# Tuning a minibinder against a PadR family regulator

The target is a PadR family transcriptional regulator from a Candidatus Woesearchaeota archaeon: MMKGYLRLIVMKTLSGKRLSGYDLIKEIEKKTGTWKPSFGSIYPLLEKLLKEKLVEFEAEGRKKLYFLTDEGKKHLVMIDKSKNTLADRLIAAWKAFGKITDKREMGFMLEVFNSIRKGHLPFKELHPELNEFRATIFELYSTGKDRKKIKAVLKETVKKLRVIK

The starting design is a 70-residue minibinder: PGLFDFNFSEEDDSKGGDYIDNTADKMDEAEALLAEVMRRVKNAEDASEVTEQFLDAVIEVANMLLAMNL

The two are predicted to dock like this:
């Protein structure tokens, strides 16, 4: 999932900053909380962004400090506008689906989608736990573990969550 | 998979050049996906005809938007 968006994450991380490739990786790890892109992913991407003139560098001794060009900044503005349009279309699609279904959770999901549209990361504090949870379920499922037992654990977990004050 | 189905460490190895770098193309594909499922929702006589496909599309787009908020 995340490696498909490395280009965007790199450009956003460089916004308003001048970073070496090494410090860029550290800043991305800090920003995401858990994920550290490899040097093998970052440097080829930086070379591509240089060729596209979306990023430039300045020398600091033997290090290169990368930063967004004016064209790189314009690119981020256009992506942000497109994100808002896509979020609006997601909200509209969800509302249309609500008209043909009788789901009491329609309002909750609209709040989540509106939060995403505003640039928030709903449940960000829980992302590490949620990621581990999903990875564990996927591993159990893909290795042929008893699916009825997996379902029972999920149901019990929901019951435990519902009683939190 | 569901909403917020992130895998931050999936394929986070040191292999160079294996990332997807066309964010704009991905957004165009997501808009087309939403337009198609919205069309099917409008034409459906019963929600059950479209529910799985619709939810898959919505989850995919929502996860894309979440990644863009990082």
């Amino acid at each position: 999932m995340m490696k498909g968006y490395l280009r965007l994450i790199v450009m956003k991380t460089l916004s308003g900053k001048r970073l070496s490739g090494y410090d860029l990786i550290k800043e991305i790890e800090k920003k995401t909380g858990t994920w550290k892109p490899s040097f093998g992913s970052i440097y080829p991407l930086l070379e591509k962004l240089l060729k596209e003139k979306l990023v430039e560098f300045e020398a600091e001794g033997r290090k290169k400090l990368y930063f967004l060009t004016d064209e790189g900044k314009k690119h981020l503005v256009m992506i942000d506008k497109s994100k808002n349009t896509l979020a609006d279309r997601l909200i509209a699609a969800w509302k249309a689906f609500g008209k043909i279904t009788d789901k009491r959770e329609m309002g909750f999901m609209l709040e989540v989608f509106n939060s995403i549209r505003k640039g928030h990361l709903p449940f960000k504090e829980l992302h590490p736990e949620l990621n581990e949870f999903r990875a564990t379920i996927f591993e159990l499922y893909s290795t042929g573990k008893d699916r009825k037992k997996i379902k029972a654990v999920l149901k019990e977990t929901v019951k435990k969550l519902r009683v939190i004050k | 998979p569901g909403l917020f189905d992130f895998n931050f460490s999936e394929e986070d190895d040191s292999k160079g050049g294996d990332y997807i770098d066309n964010t704009a193309d991905k957004m165009d594909e997501a808009e087309a996906l939403l337009a198609e499922v919205m069309r099917r929702v409008k034409n459906a006589e019963d929600a059950s005809e479209v529910t799985e496909q619709f939810l898959d599309a919505v989850i995919e787009v929502a996860n894309m938007l979440l990644a863009m908020n990082l």

The binder's two helices lie across a largely hydrophobic target surface that includes L86, L90, W94, F97 and I116. Its long N-terminal loop reaches target M2, W35, P122 and F123.

Every structure and binding effect here comes from computation, not experiment. Each step is compared with the baseline, the best design so far.

## Step 1: E31->K + N63->L

Binder E31, in the first helix, touches target L86 and R89, while N63, in the second, has no steady partner. Should this pair count as a gain in binding? No, it is predicted to lose heavily.

The lysine keeps the same neighbors and the leucine reaches target M1. A positive charge beside R89 may be repelled, though neither replacement is tested alone.

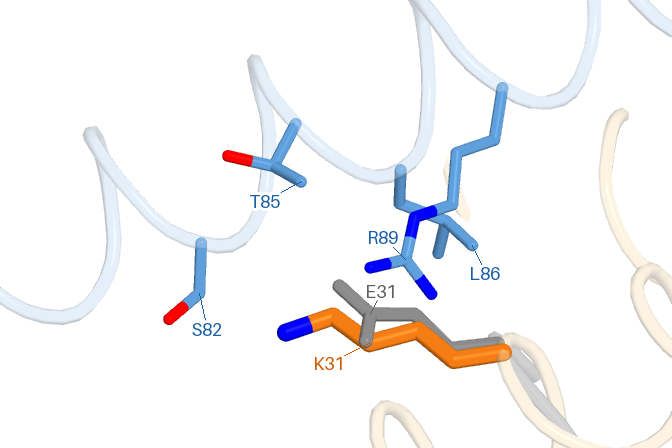
E31->K, with the old side chain gray, the new one orange and target residues, including L86 and R89, blue. These views use one predicted model apiece and draw its polar contacts as dashes; a bond that most other predictions lack is treated as absent in the text.

## Step 2: D5->V

In the binder's loop, D5 grazes target R134. Is valine expected to enhance or reduce affinity? Neither, and the baseline stays.

Valine finds no lasting partner, and other loop contacts come and go. The aspartate probably contributes little.

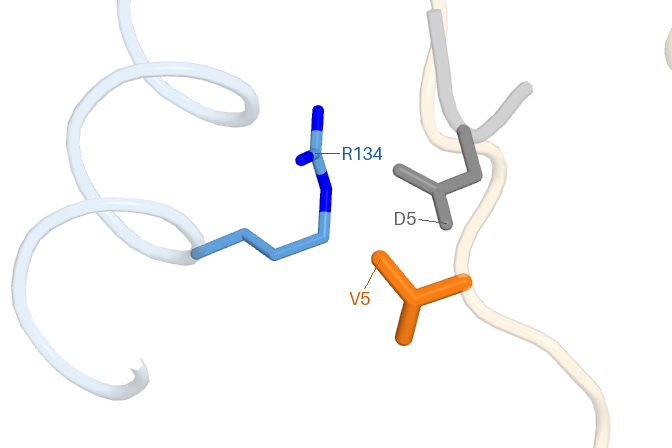
D5->V near target R134.

## Step 3: L55->F

Binder L55, in the second helix, rests against target W94. Is the phenylalanine variant predicted to be the better binder? No, it is comparable and is not kept.

The ring touches both W94 and target F97. Leucine may already cover this aromatic patch adequately.

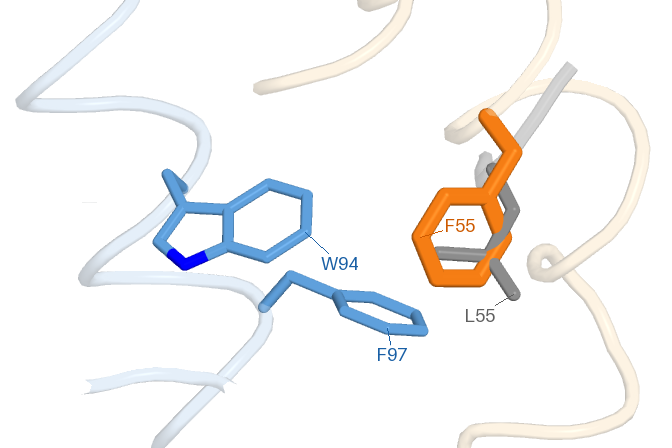
L55->F beside target W94 and F97.

## Step 4: F8->W + A62->L

The binder's loop residue F8 contacts target M2 and W35, and its second-helix A62 skims target L90, F113 and I116. Would enlarging both compromise the hold? Yes, the predicted hold weakens.

Tryptophan adds target I9 and leucine meets F113 and I116, but binder L55 loses target W94 and binder V58 loses F113. The added bulk may displace neighboring side chains.

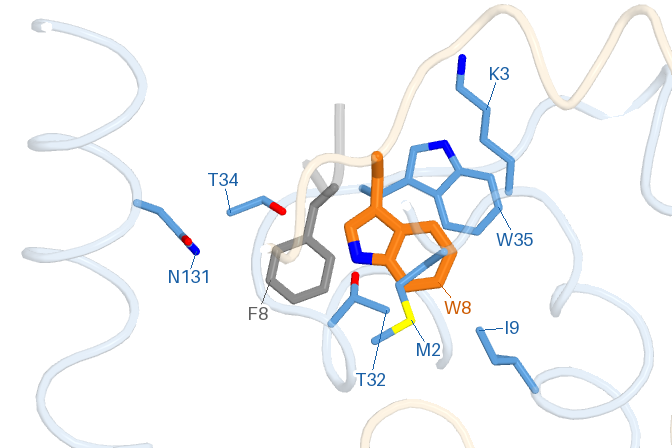
F8->W among target M2, I9 and W35.

## Step 5: E10->R

Binder E10, in the loop, has no steady target contact. Should arginine here be considered a gain in binding? No, the prediction is neutral, so the baseline stands.

Arginine only brushes target M1. Reversing the charge probably matters little when neither side chain is engaged.

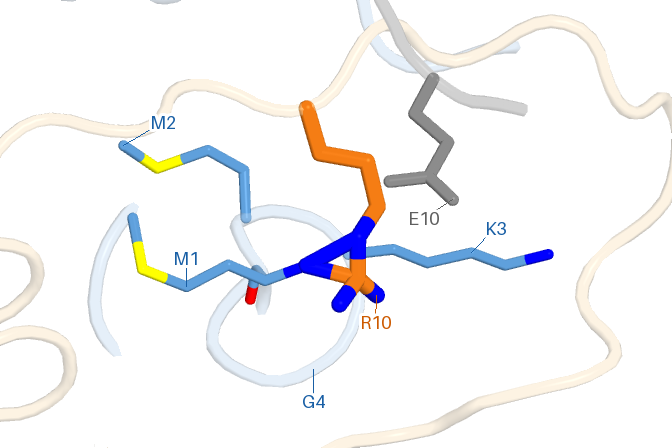
E10->R near target M1, M2, K3 and G4.

## Step 6: F4->Y + Y19->D

The binder's loop residue F4 lies against target P122 and F123, while its first-helix Y19 just reaches target K48. Is this pair expected to enhance or reduce affinity? It is expected to reduce it.

The new tyrosine keeps a backbone hydrogen bond to target R134 but loses the ring contacts, and the aspartate finds no partner. A hydroxyl may suit that nonpolar patch poorly, though either replacement could be responsible.

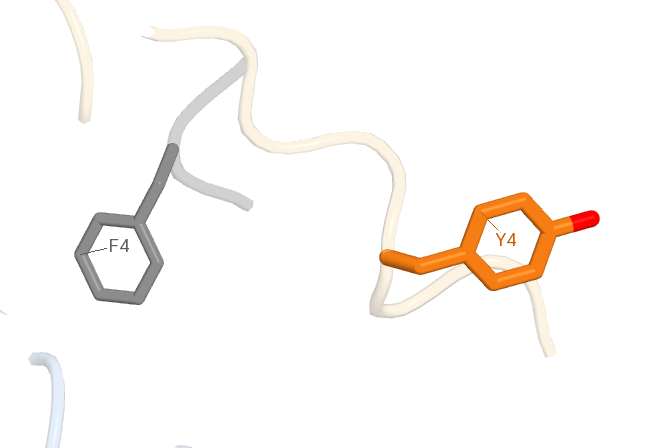
F4->Y, with no target residue close enough to draw.

## Step 7: F6->M + F8->V

In the binder's loop, F6 grazes target H127 and F8 touches target M2 and W35. Is a variant without these rings predicted to bind better? No, it is predicted to be worse.

Methionine makes only glancing contact with M2, and valine retains just W35. Valine may be too small to span the patch.

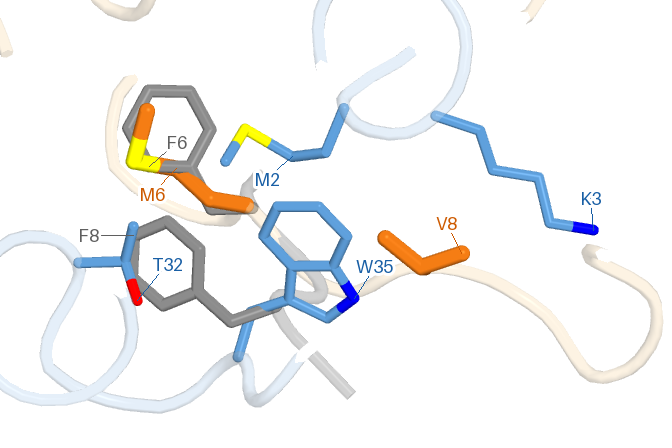
F6->M + F8->V with target M2, K3, T32 and W35.

## Step 8: E10->D

The binder's loop residue E10 still lacks a steady partner. Would shortening it compromise the hold? Unlikely: the hold is predicted to tighten, and this variant becomes the baseline.

Aspartate hydrogen-bonds to target W35, S38 and S41, including the S38 backbone, and nestles against target P37. Binder N7 also gains a backbone pairing with target M2. Since glutamate carries the same charge and arginine gains nothing, the likely explanation is geometry: the shorter side chain places its carboxylate among the donors.

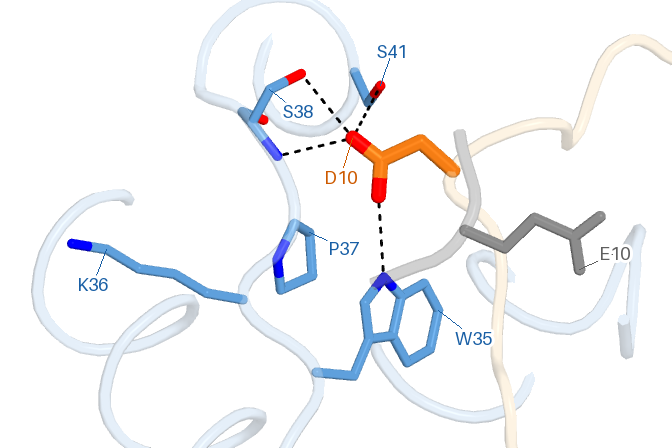
E10->D with target W35, P37, S38 and S41.

## Step 9: P1->Q + D18->E

Binder P1 has no steady contact, and D18, at the loop's far end, brushes target K48. Should this pair count as a gain in binding? No, predicted binding is about level, and neither replacement is kept.

Neither new side chain settles on the target, which probably explains the tie.

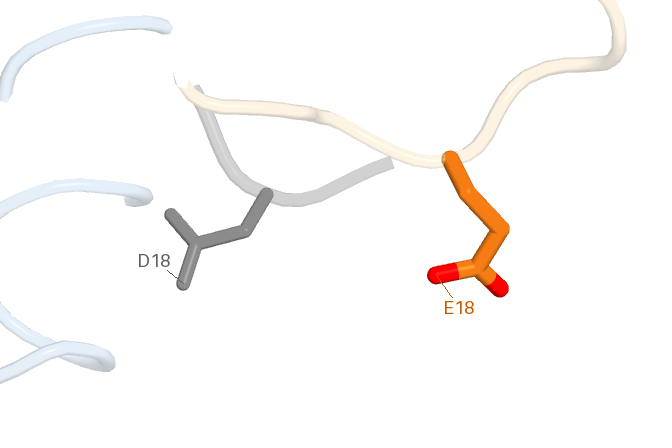
D18->E in the paired variant, with no target residue near enough to show.

## Step 10: D18->E

Here binder D18, with its faint contact to target K48, changes alone. Is glutamate expected to enhance or reduce affinity? Neither, so the baseline holds.

The longer acid again has no steady partner, suggesting that extra reach offers little in this pose.

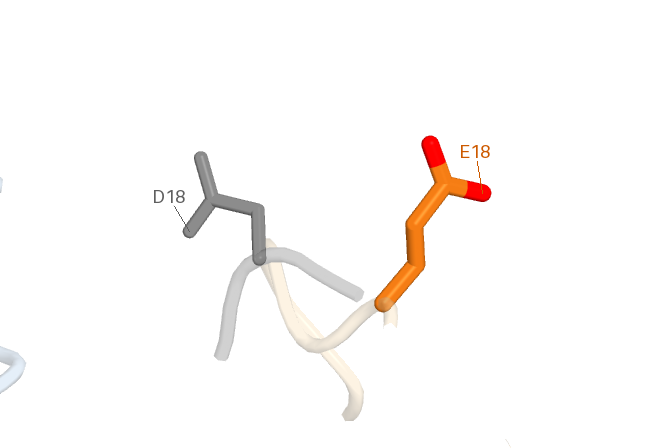
D18->E alone, with no target residue within drawing range.

## Step 11: F8->H + L55->F

Binder F8 now sits among target M2, Y5, I9, T32 and W35, while binder L55 touches target W94. Is this variant predicted to be the better binder? No, it is predicted to be worse.

Histidine leaves the pocket and merely grazes target M1, while phenylalanine again adds target F97. Because L55->F alone is neutral on the earlier baseline, the more polar histidine is the likelier cause.

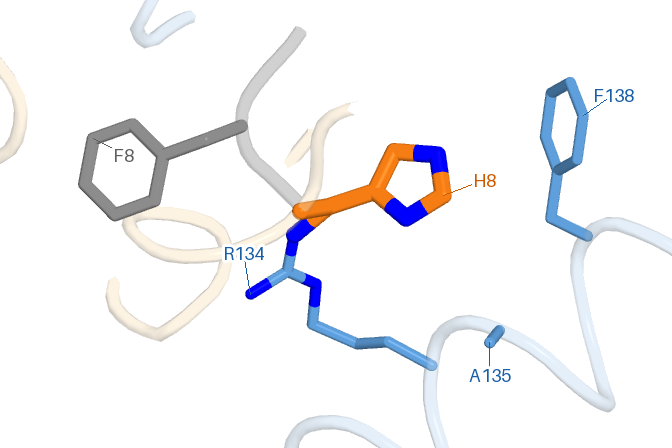
F8->H with target R134, A135 and F138.

## Step 12: K26->L + V58->I

The binder's first-helix K26 hydrogen-bonds to the backbone of target K3 and touches target G4 and Y5. Its second-helix V58 meets target L90, W94 and F113. Would these replacements compromise the hold? Yes, the modelled hold loosens.

Leucine touches target M2 and Y5 but cannot donate that hydrogen bond, and isoleucine keeps valine's partners. The lost bond or the added bulk could be responsible.

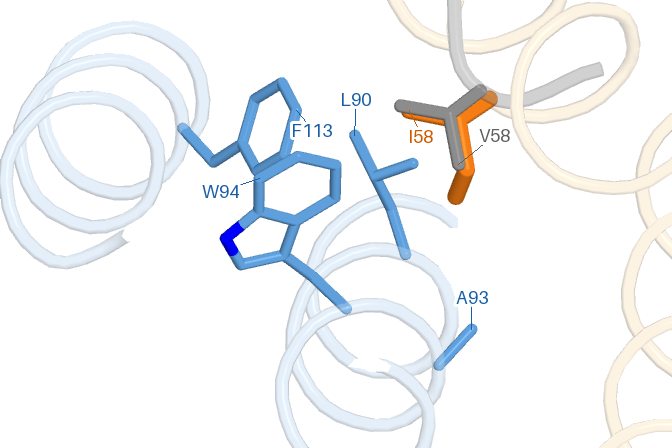
V58->I among target L90, A93, W94 and F113.

## Step 13: E31->R + L65->I

Binder E31 touches target R89, and the binder's second-helix L65 contacts target K83, L86, A87 and I116. Should this be considered a gain-of-binding variant? No, the predicted loss is large.

Arginine stays beside R89 and isoleucine adds target L90. As in step 1, charge repulsion is plausible, but isoleucine's branching could also disturb the fit.

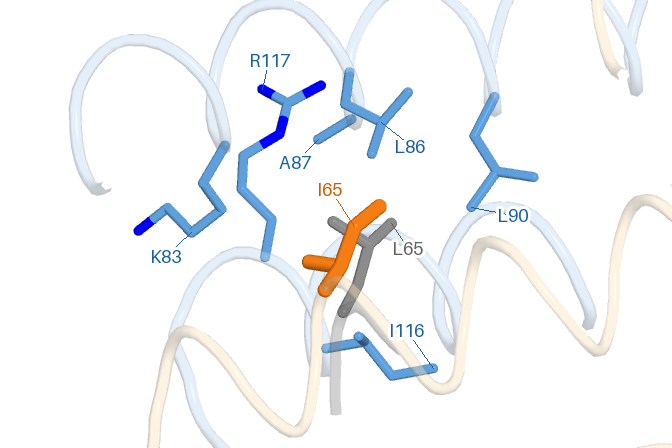
L65->I among target K83, L86, A87, L90 and I116.

## Step 14: F4->E + L55->I

Binder F4 lies against target P122, F123 and H127, and binder L55 against target W94. Is this pair expected to enhance or reduce affinity? It is expected to reduce it sharply.

The variant cannot be placed reliably on the target, so contacts cannot explain the result. Putting a charge where a hydrophobic ring sat is one possible cause.

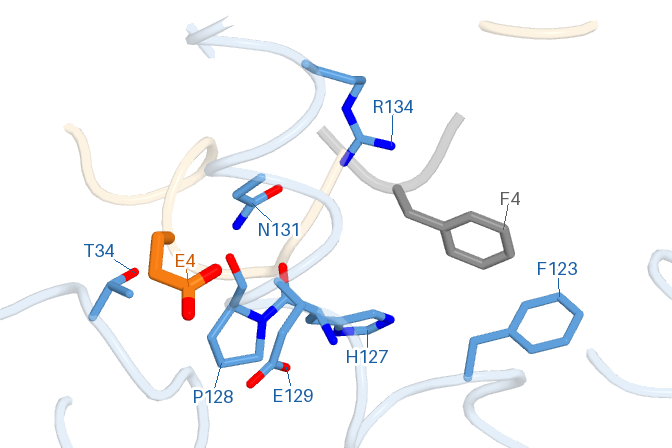
F4->E laid onto the earlier pose, near target F123, H127 and R134.

## Step 15: F8->A + F54->W

Binder F8 fills the pocket around target M2 and W35, and the binder's second-helix F54 meets target A93, W94 and F97. Is this variant predicted to bind better? No, it is predicted to be far worse.

Tryptophan keeps the same partners, whereas alanine only skims target M1 and W35. The emptied pocket is the likelier cause, although tryptophan's size may contribute.

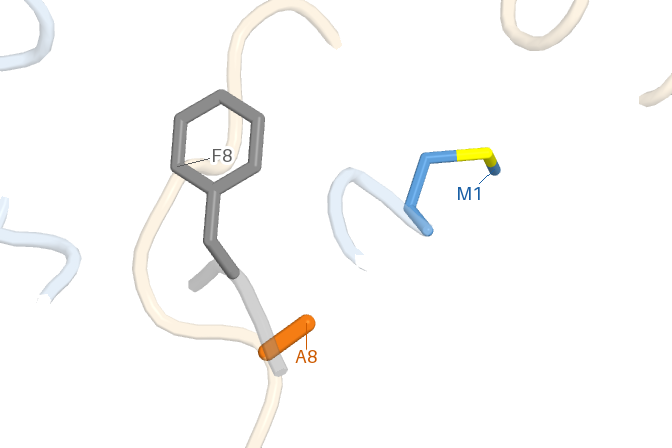
F8->A near target M1.

## Step 16: N7->W + S9->Y

The binder's loop residues N7 and S9 both touch target M1 and pair backbone to backbone with target M2. Would aromatics here compromise the hold? Yes, a weaker hold is predicted.

The pose shifts: tryptophan moves to target F123, and tyrosine contacts target M2, T32 and H127. These contacts apparently fail to make up for the lost backbone pairing.

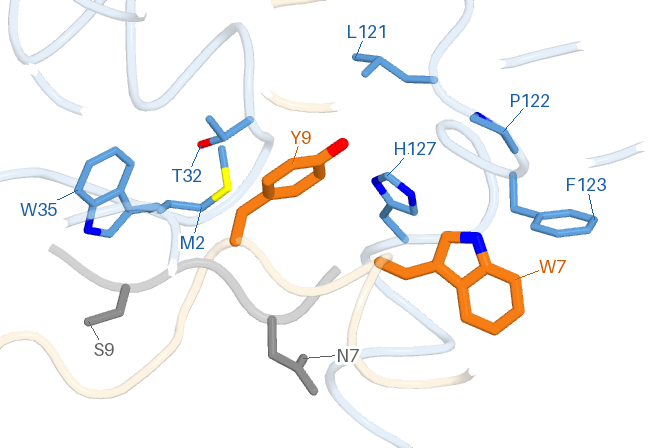
N7->W + S9->Y with target M2, T32, F123 and H127.

## Step 17: N7->P

Binder N7 touches target M1 and bonds to the backbone of target M2. Should proline here count as a gain in binding? No, it is predicted to lose binding.

Proline makes no steady contact, and binder F4 slips off target P122 and H127. With no backbone NH and restricted angles, proline probably disrupts the loop's pairing.

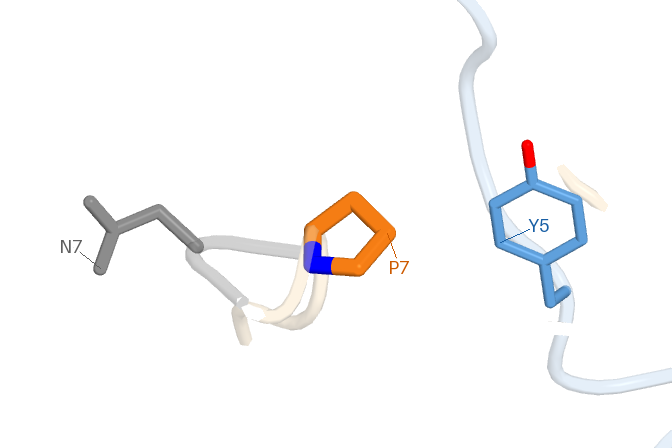
N7->P near target Y5.

## Step 18: D18->E + A44->G

Binder D18 grazes target K48, and A44, between the binder's helices, brushes target I100. Is this pair expected to enhance or reduce affinity? It is expected to enhance it greatly, and it becomes the baseline.

The pose shifts. Glutamate forms a salt bridge with target R7 and a hydrogen bond with target H75, glycine has no steady contact, and the backbone pairing with target M2 is lost. Since D18->E alone is neutral, glycine's flexibility may permit the new pose, but A44->G is never tested alone.

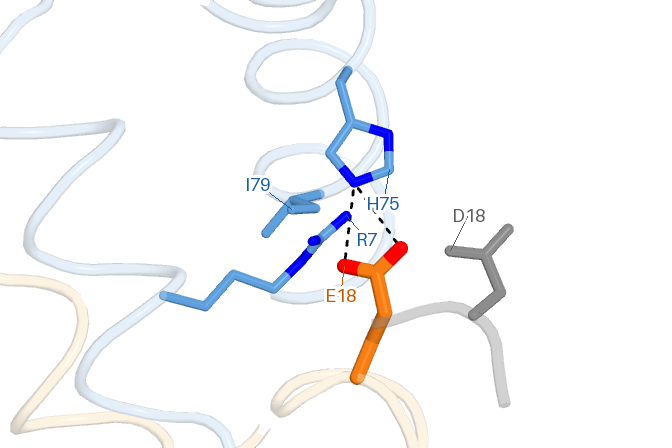
D18->E with target R7, H75 and I79.

## What this target wants

The best design, predicted to bind far better than the start, carries E10->D + D18->E + A44->G: PGLFDFNFSDEDDSKGGEYIDNTADKMDEAEALLAEVMRRVKNGEDASEVTEQFLDAVIEVANMLLAMNL

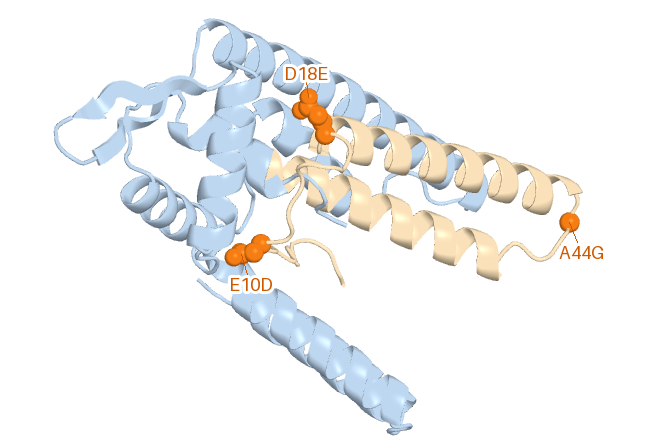
The final complex, with the target pale blue, the binder pale orange and the side chains changed from the start as orange spheres.

The predictions favor a hydrophobic helical face, with binder F54, L55, V58, L65 and L66 covering target L86, L90, W94, F97, F113 and I116. No variant that adds bulk there improves predicted binding. In the binder's loop, they favor phenylalanine at position 4, against target P122 and F123, and at position 8, against target M2 and W35.

Around that core, they favor precisely placed acids: binder D10 by target S38 and S41, binder E31 by target R89, and binder E18 by target R7, accompanied by glycine at binder position 44.

They argue against proline at binder position 7. On the weaker evidence of paired replacements, they also discourage aromatics at positions 7 and 9, a positive charge at 31, and giving up the phenylalanine at 4 or 8.